Biochemist: How does a nanobody grip a helical surface where aromatic and aliphatic side chains lie among charges and glutamines? It has to cover the greasy parts without leaving polar groups unpartnered. The target is a Sel1 repeat family protein from Pseudomonadota.

Target sequence: MVDQLNEKKAFLTWEKSVVSLKTDARQGSARAQRLLAMRYLRGRGVPKDETIAFYWMQLAAQQNFALAHRSLGELYENGSGIALDMTLAGHWYRLAAEQGDPIAKKHLQRLAQPNT

Starting nanobody: EVQLLESGGGEVQPGGSLRLSCAASGFTIKFSIVSWYRQAPGKQREWVSTIDFDGYIDYAESVKGRFTISRDNAKNTLYLQMSSLRAEDTAVYYCAKSKKPILRIEDFRKSEDYWGQGTLVTVKP

Folding the sequences together gives this model.
């Protein structure tokens, strides 16, 4: 009973939050652009669409946003919404790591250990 | 190479309708921000309508309710359905795409780098 009410509240929060994210993303907010991209990757409040997610993440990354650089690297590494490209993944992780992103540094270390 | 090719212009009576097409190559319309502009004789080029990659559509106030922008992703083609045409709609119509990513909707109107050759629409008196 409580779980159904909480699920209803969570669903309404997702839907309202996506509307707000789209508004902010179209006004140029890099944080909103990245968060909206993550919603599309997981289908939260929008149907899952990794290609739309990639394009929103690309806009965020162009604003020199370290979290978006790392996330874009992850999209290239996984081939999510864009063809897999490990060279570009490494490039974007390096940009995020240069801005102090510790997860991007771990990704670079992992990629430096060749494994066929 | 990005190319845009407009067609569908012609002469029409007041109150009539036309559908303009813009065939695109060198990029995918579905994942782009593409627009229609027009330029009447002796006037500056003006923005008409935009559709973005996430389905947002906007129109100039002067054409709201009369023009409809759309796309056919399978044909990689942008459309402008014009109805209730008036003499002031007479212009050369262009489709356009920005070379640069556009971070805000207002900037769509200021940063177009790829243009078609245009197609003439004439609304007779």
């Amino acid at each position: 009973m409580v779980d159904q009410l909480n699920e209803k509240k969570a669903f309404l929060t997702w839907e309202k939050s996506v509307v707000s994210l789209k508004t902010d993303a179209r006004q140029g907010s890099a944080r909103a652009q990245r968060l909206l991209a993550m919603r599309y990757l997981r289908g939260r409040g929008v149907p899952k669409d990794e290609t739309i997610a990639f394009y929103w993440m690309q806009l965020a990354a162009q604003q020199n946003f370290a979290l978006a650089h790392r996330s874009l690297g992850e999209l290239y590494e996984n081939g999510s919404g864009i063809a897999l490209d490990m060279t570009l993944a490494g490039h974007w992780y390096r940009l995020a790591a240069e801005q102090g992103d510790p997860i991007a540094k771990k990704h670079l270390q992992r990629l430096a250990q060749p494994n066929t | 190479e990005v190319q845009l090719l407009e067609s569908g212009g012609g002469e029409v009576q007041p109150g009539g309708s036309l559908r303009l097409s813009c065939a695109a190559s060198g990029f995918t319309i579905k994942f782009s921000i593409v627009s229609w502009y027009r330029q009447a004789p002796g006037k500056q080029r003006e923005w008409v309508s935009t559709i973005d990659f996430d389905g947002y559509i906007d129109y100039a106030e002067s054409v709201k309710g009369r023009f409809t922008i759309s796309r056919d992703n399978a044909k990689n083609t942008l459309y402008l359905q014009m109805s209730s045409l008036r003499a002031e709609d007479t212009a050369v119509y262009y489709c356009a795409k920005s070379k640069k990513p556009i971070l805000r909707i207002e900037d769509f109107r200021k940063s177009e780098d790829y243009w078609g050759q245009g197609t003439l629409v004439t609304v007779k008196p």

Structural biologist: The binding verdicts rest on predicted interfaces, so structures and outcomes alike are computed, not measured. Each variant is compared with the template, the best design so far. Numbering is sequential along each chain, not by an antibody scheme.

Biochemist: What does D54E/Y56R, in CDR2, do?

Structural biologist: It is predicted to impair binding. In the template, binder D54 forms a salt bridge with target K22, hydrogen bonds with Y40 and W56, and a backbone hydrogen bond to R26. Binder Y56 rests against that same arginine. The variant cannot be placed reliably, and either mutation could be responsible.

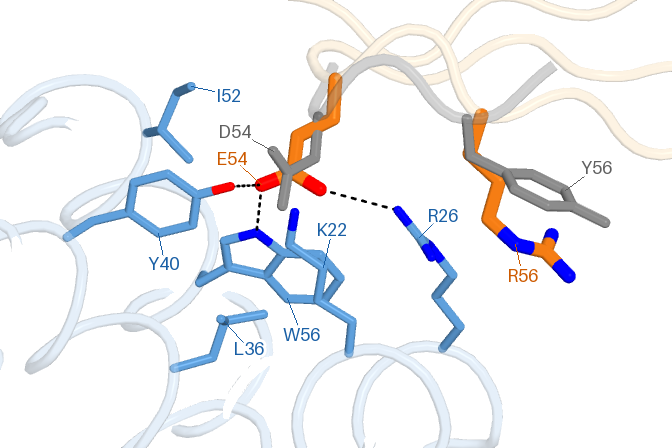
D54E/Y56R, with old side chains in gray, new ones in orange, and target residues including K22, R26, Y40 and W56 in blue. Each close-up shows one of several predicted models, with close polar atoms joined by dashes; the text follows the consensus of the predictions, so the two can differ.

Biochemist: And Y56E/I57T, in the same loop?

Structural biologist: That comes out behind in the prediction. It removes the ring lying against target R26, while binder I57 has no steady contact to lose. Glutamate could in principle pair with arginine, but no dependable binding mode emerges to support that.

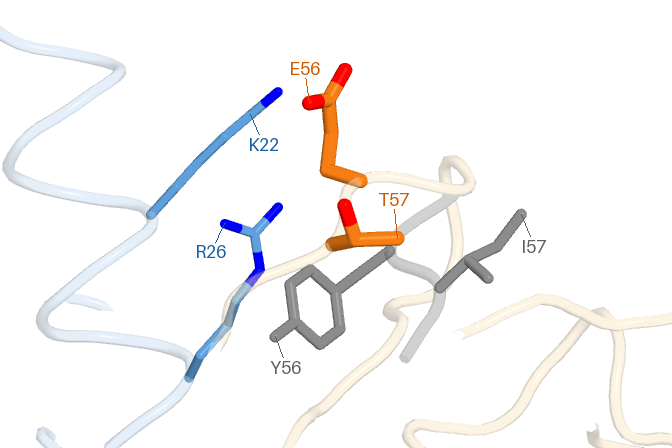
Y56E/I57T beside target K22 and R26.

Biochemist: What about L103F/E106L, in CDR3?

Structural biologist: It is predicted to be advantageous and becomes the template. Binder F103 keeps leucine's contact with target Q63, adds Q62 and makes a backbone hydrogen bond to Q33. Binder L106 just grazes target R26 and Q27, where glutamate has no steady partner, and binder I105 now reaches target W56. The loop may sit more snugly, though neither mutation can take sole credit.

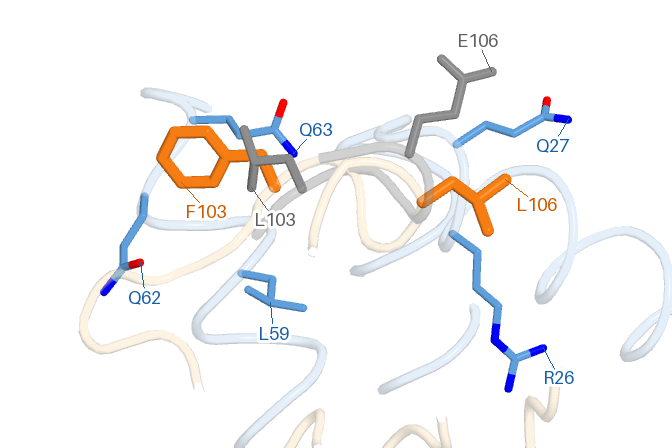
L103F/E106L with target R26, Q27, Q62 and Q63.

Biochemist: How does F53M/F103H compare with that?

Structural biologist: It is expected to be a far weaker binder, with no reliable placement. The template's F53, in CDR2, nestles among target I52, Y55, W56 and L59, and its F103 lies against target Q62 and Q63. Losing one ring and making the other more polar plausibly costs packing.

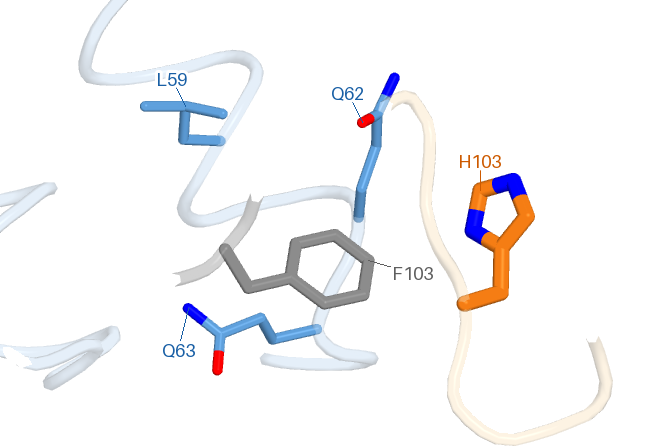
F103H laid onto the template's pose, near target L59, Q62 and Q63.

Biochemist: And F103V alone?

Structural biologist: This is predicted to improve binding, so it is carried forward. Valine keeps the backbone hydrogen bond to target Q33 and the packing against Q63, but gives up Q62. The contacts don't explain the gain; perhaps a compact, branched side chain suits the loop's shape.

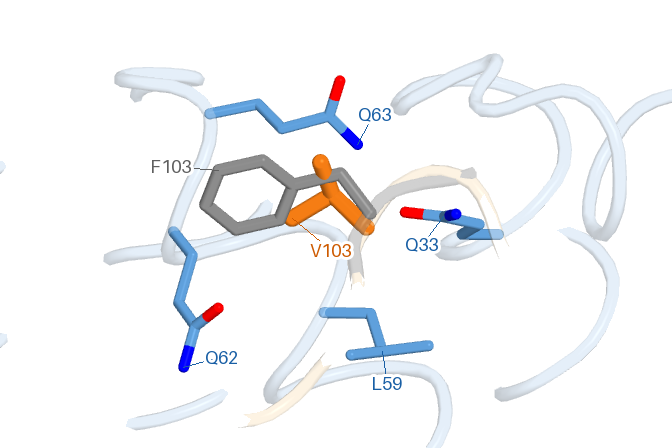
F103V with target Q33, L59, Q62 and Q63.

Biochemist: Staying in CDR3, what happens with P101R/R104Y?

Structural biologist: The pair is expected to hurt. Binder R101 touches target Q62, as proline does. Binder Y104, however, lies against target G28, giving up arginine's packing on Q27 and its hydrogen bond to that residue's backbone. Binder D54 and L106 also lose backbone hydrogen bonds to target R26, and binder I105 leaves target W56, so the disturbance seems to spread.

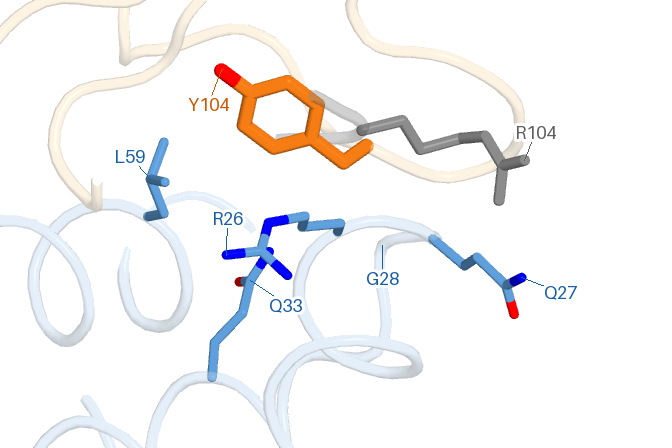
R104Y near target R26, Q27 and G28.

Biochemist: What if the pair is P101V/R104Y?

Structural biologist: That is predicted to be damaging too. The nanobody shifts, with position 101 moving from target Q62 to Y55 and L59, and binder F108 picking up Q62. Binder Y104 has no steady partner, D54 loses its bond to target R26, and V103 loses target Q33 and Q63. R104Y is the common suspect in both variants, but it never appears alone.

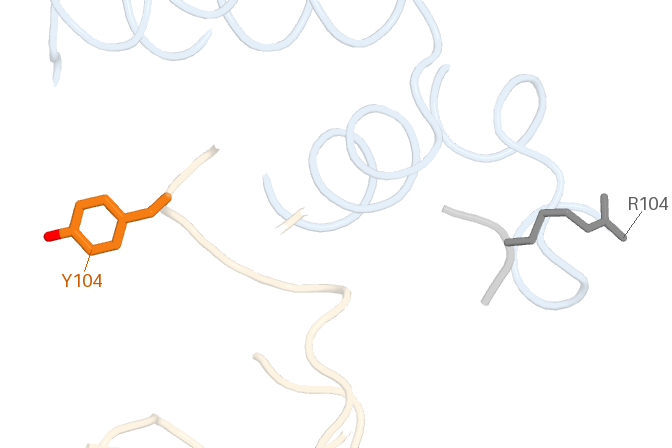
R104Y, with the old binder laid onto the new pose and no target residue close enough to draw.

Biochemist: How does D54A/I105L fare?

Structural biologist: It comes out far behind in the prediction, without a trustworthy bound arrangement. Alanine cannot supply the carboxylate that engages target K22, Y40 and W56. Binder I105 pairs its backbone with target R26 and packs against R26, W56 and L59, a fit that leucine's different branching might also disturb.

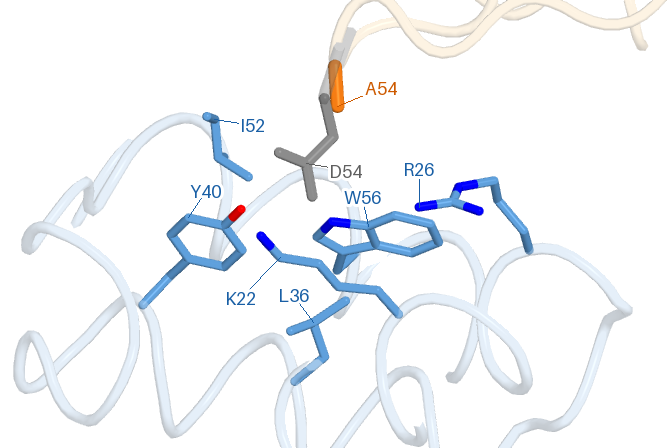
D54A among target K22, R26, Y40 and W56.

Biochemist: And D54I/Y56E?

Structural biologist: It is predicted to impair binding severely. Isoleucine offers only hydrocarbon to the target's lysine and hydrogen bond donors, and glutamate replaces the ring against target R26. There is no reliable structure to inspect, but an acid at binder position 56 apparently cannot stand in for one at 54.

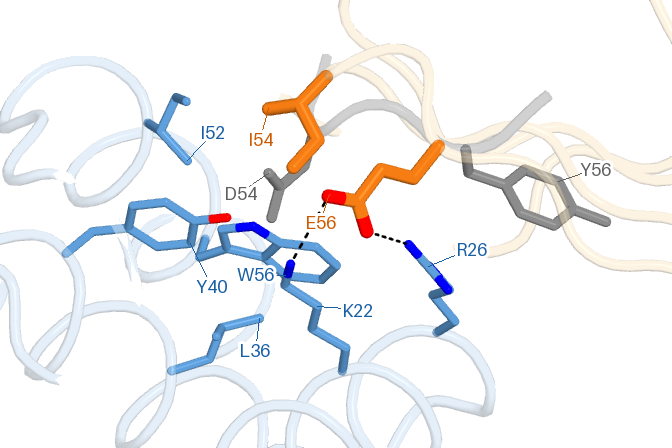
D54I/Y56E with target K22, R26, Y40 and W56.

Biochemist: What is the verdict on F53M/D54W?

Structural biologist: A much weaker binder is expected, and its position on the target is uncertain. The ring against target Y55, W56 and L59 is gone, as is the charge that pairs with K22. Tryptophan is probably also too bulky for aspartate's niche.

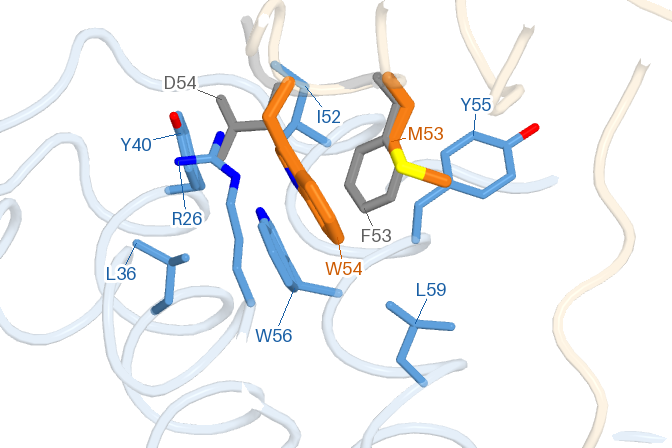
F53M/D54W laid onto the template's pose, near target Y40, Y55, W56 and L59.

Biochemist: What about S111A/D113Q, further along CDR3?

Structural biologist: It comes out ahead in the prediction and is the new template. Neither position contacts the target steadily, before or after, and binder P101 loosens from target Q62. The contacts offer no explanation, though an effect on loop shape or overall charge is possible.

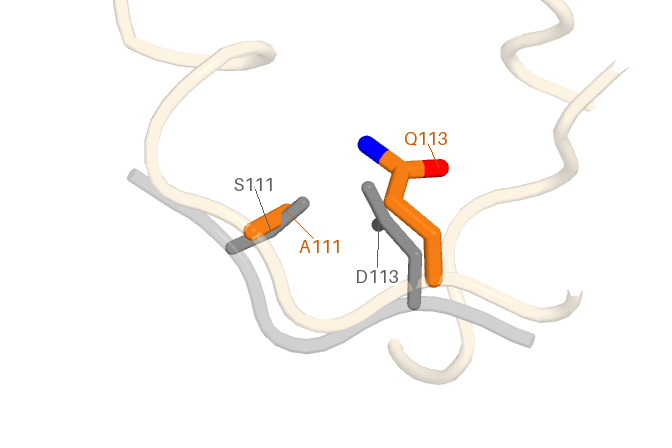
S111A/D113Q, with no target residue close enough to draw.

Biochemist: And F53Y/V103I?

Structural biologist: That is predicted to be very damaging, leaving no credible pose. Tyrosine adds a hydroxyl to a ring surrounded by target I52, Y55, W56 and L59, and isoleucine adds a carbon beside target Q33 and Q63. An unpartnered hydroxyl or crowding at either site could account for it.

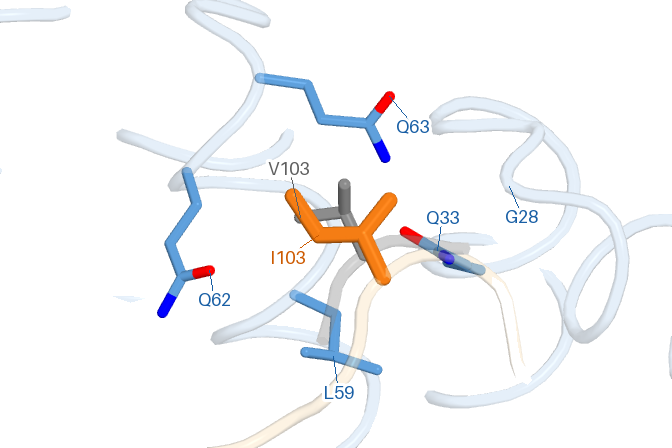
V103I near target Q33, L59, Q62 and Q63.

Biochemist: What does P101L/F108W do?

Structural biologist: It is predicted to be tolerated, with about the same binding, so the template stays. Binder P101 only brushes target Q58, L59 and Q62, whereas leucine settles against Y55 and L59. Neither aromatic residue at binder position 108 has a steady contact. The added packing brings no evident net benefit.

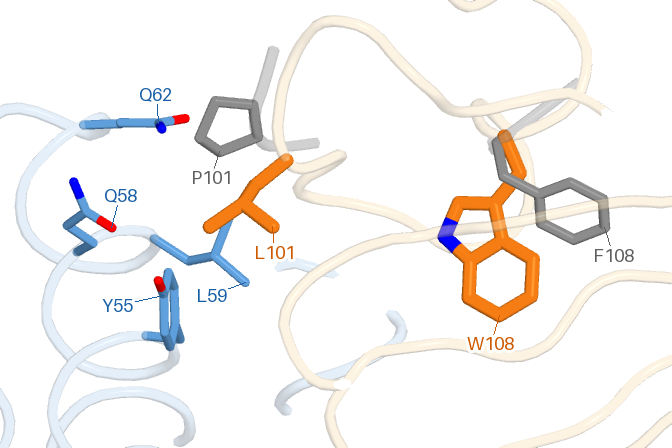
P101L/F108W with target Y55, Q58, L59 and Q62.

Biochemist: How about Y56E/V103L?

Structural biologist: It is expected to hurt badly, and no bound geometry is convincing. Leucine replaces the valine that meets target Q33 and Q63, but the starting design docks with leucine there. That points toward the lost tyrosine against target R26, although Y56E is never isolated.

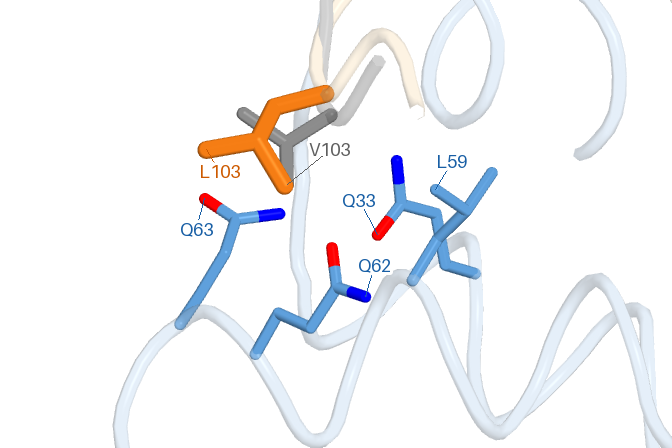
V103L beside target Q33, L59, Q62 and Q63.

Biochemist: And K30R/S98V, in CDR1 and CDR3?

Structural biologist: This is expected to be a stronger binder, and both mutations join the template. Binder K30 scarcely reaches target D49, while arginine forms a salt bridge with it and lies against I52. Binder position 98 has no steady contact either way. Arginine's longer reach and broad charged group are the likely explanation, but V98 could contribute indirectly.

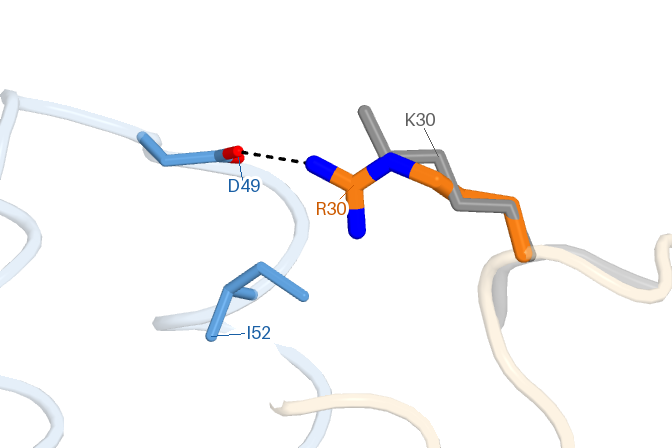
K30R with target D49 and I52.

Biochemist: What about R104K on its own?

Structural biologist: It comes out level in the prediction, and the template keeps arginine. Lysine still lies along target Q27 but lacks the hydrogen bond to its backbone. That bond therefore seems dispensable, at least when a long, positive side chain remains.

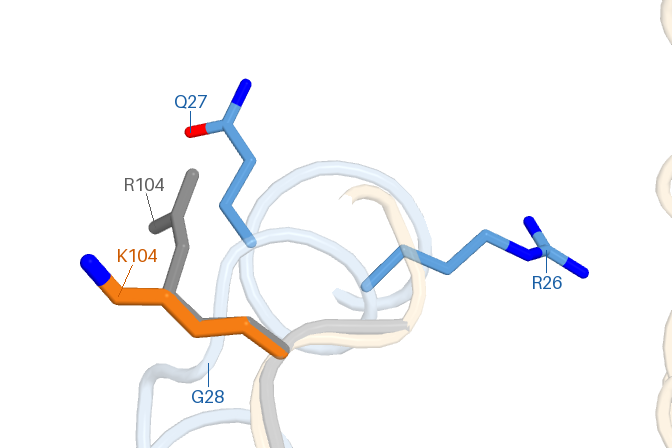
R104K beside target R26, Q27 and G28.

Biochemist: And F53L?

Structural biologist: It is predicted to impair binding. Phenylalanine spans target Y55, W56 and L59, while leucine retains only Y55. As a single mutation, this suggests that hydrophobicity is not enough and that the patch favors the ring's broad surface.

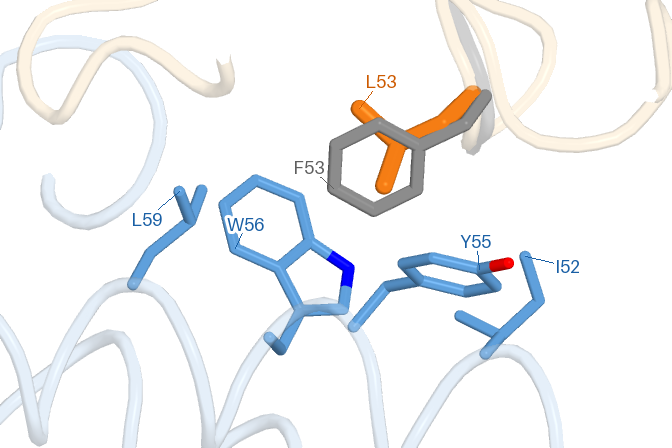
F53L among target I52, Y55, W56 and L59.

Biochemist: How does F53M/D54E do?

Structural biologist: It is expected to be a weaker binder. Binder E54 keeps the salt bridge to target K22 and the hydrogen bonds to Y40 and W56, but loses the backbone bond to R26. Binder M53 touches target I52 and Y55, leaving W56 and L59. Binder Y56 and P101 gain contacts with target K22 and Y55, respectively, while binder F31 loses Y55, I105 loses L59, and L106 loses its backbone bond to R26. Similar chemistry in a different shape seems to unsettle the neighbors.

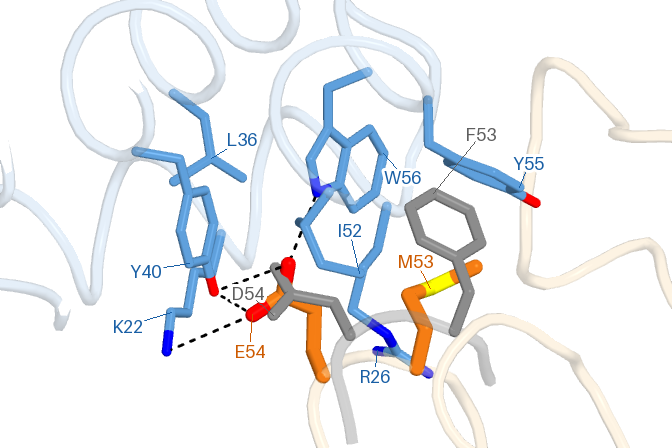
F53M/D54E with target K22, R26, Y40, Y55 and W56.

Biochemist: Which design is best overall?

Structural biologist: The one carrying K30R/S98V/L103V/E106L/S111A/D113Q. It is predicted to bind far better than the start, with a confidently modelled interface.

Its sequence: EVQLLESGGGEVQPGGSLRLSCAASGFTIRFSIVSWYRQAPGKQREWVSTIDFDGYIDYAESVKGRFTISRDNAKNTLYLQMSSLRAEDTAVYYCAKVKKPIVRILDFRKAEQYWGQGTLVTVKP

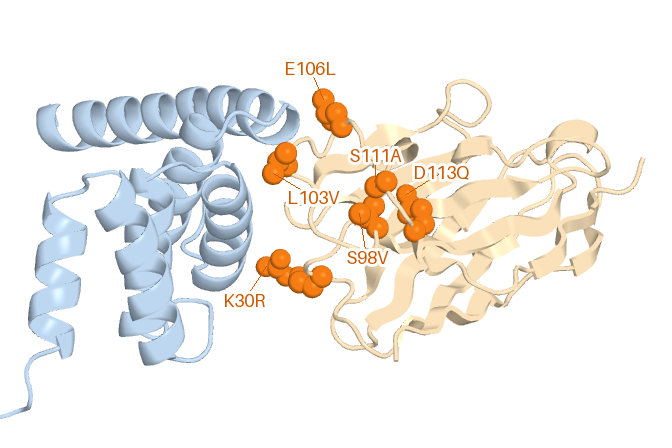
The final complex, with the target in pale blue, the binder in pale orange, and side chains that differ from the start as orange spheres.

Biochemist: So what does this target want from a binder?

Structural biologist: In CDR2, the predictions favor phenylalanine at 53 against target Y55, W56 and L59, and aspartate at 54 to engage target K22, Y40 and W56. Target R26 is a hub, held by a salt bridge from binder D52, the ring of Y56, and the backbones and aliphatic side chains of I105 and L106.

Around that core, they favor arginine at 30 for target D49, a compact valine at 103 by target Q33 and Q63, and arginine or lysine at 104 along target Q27, while binder F31 covers target T51 and Y55. Binder V98, A111 and Q113 belong to favored variants without making steady contacts.

The predictions argue against leucine at 53 and, on the evidence of paired mutations, against methionine or tyrosine there, a longer or uncharged residue at 54, a charged residue at 56, and tyrosine at 104.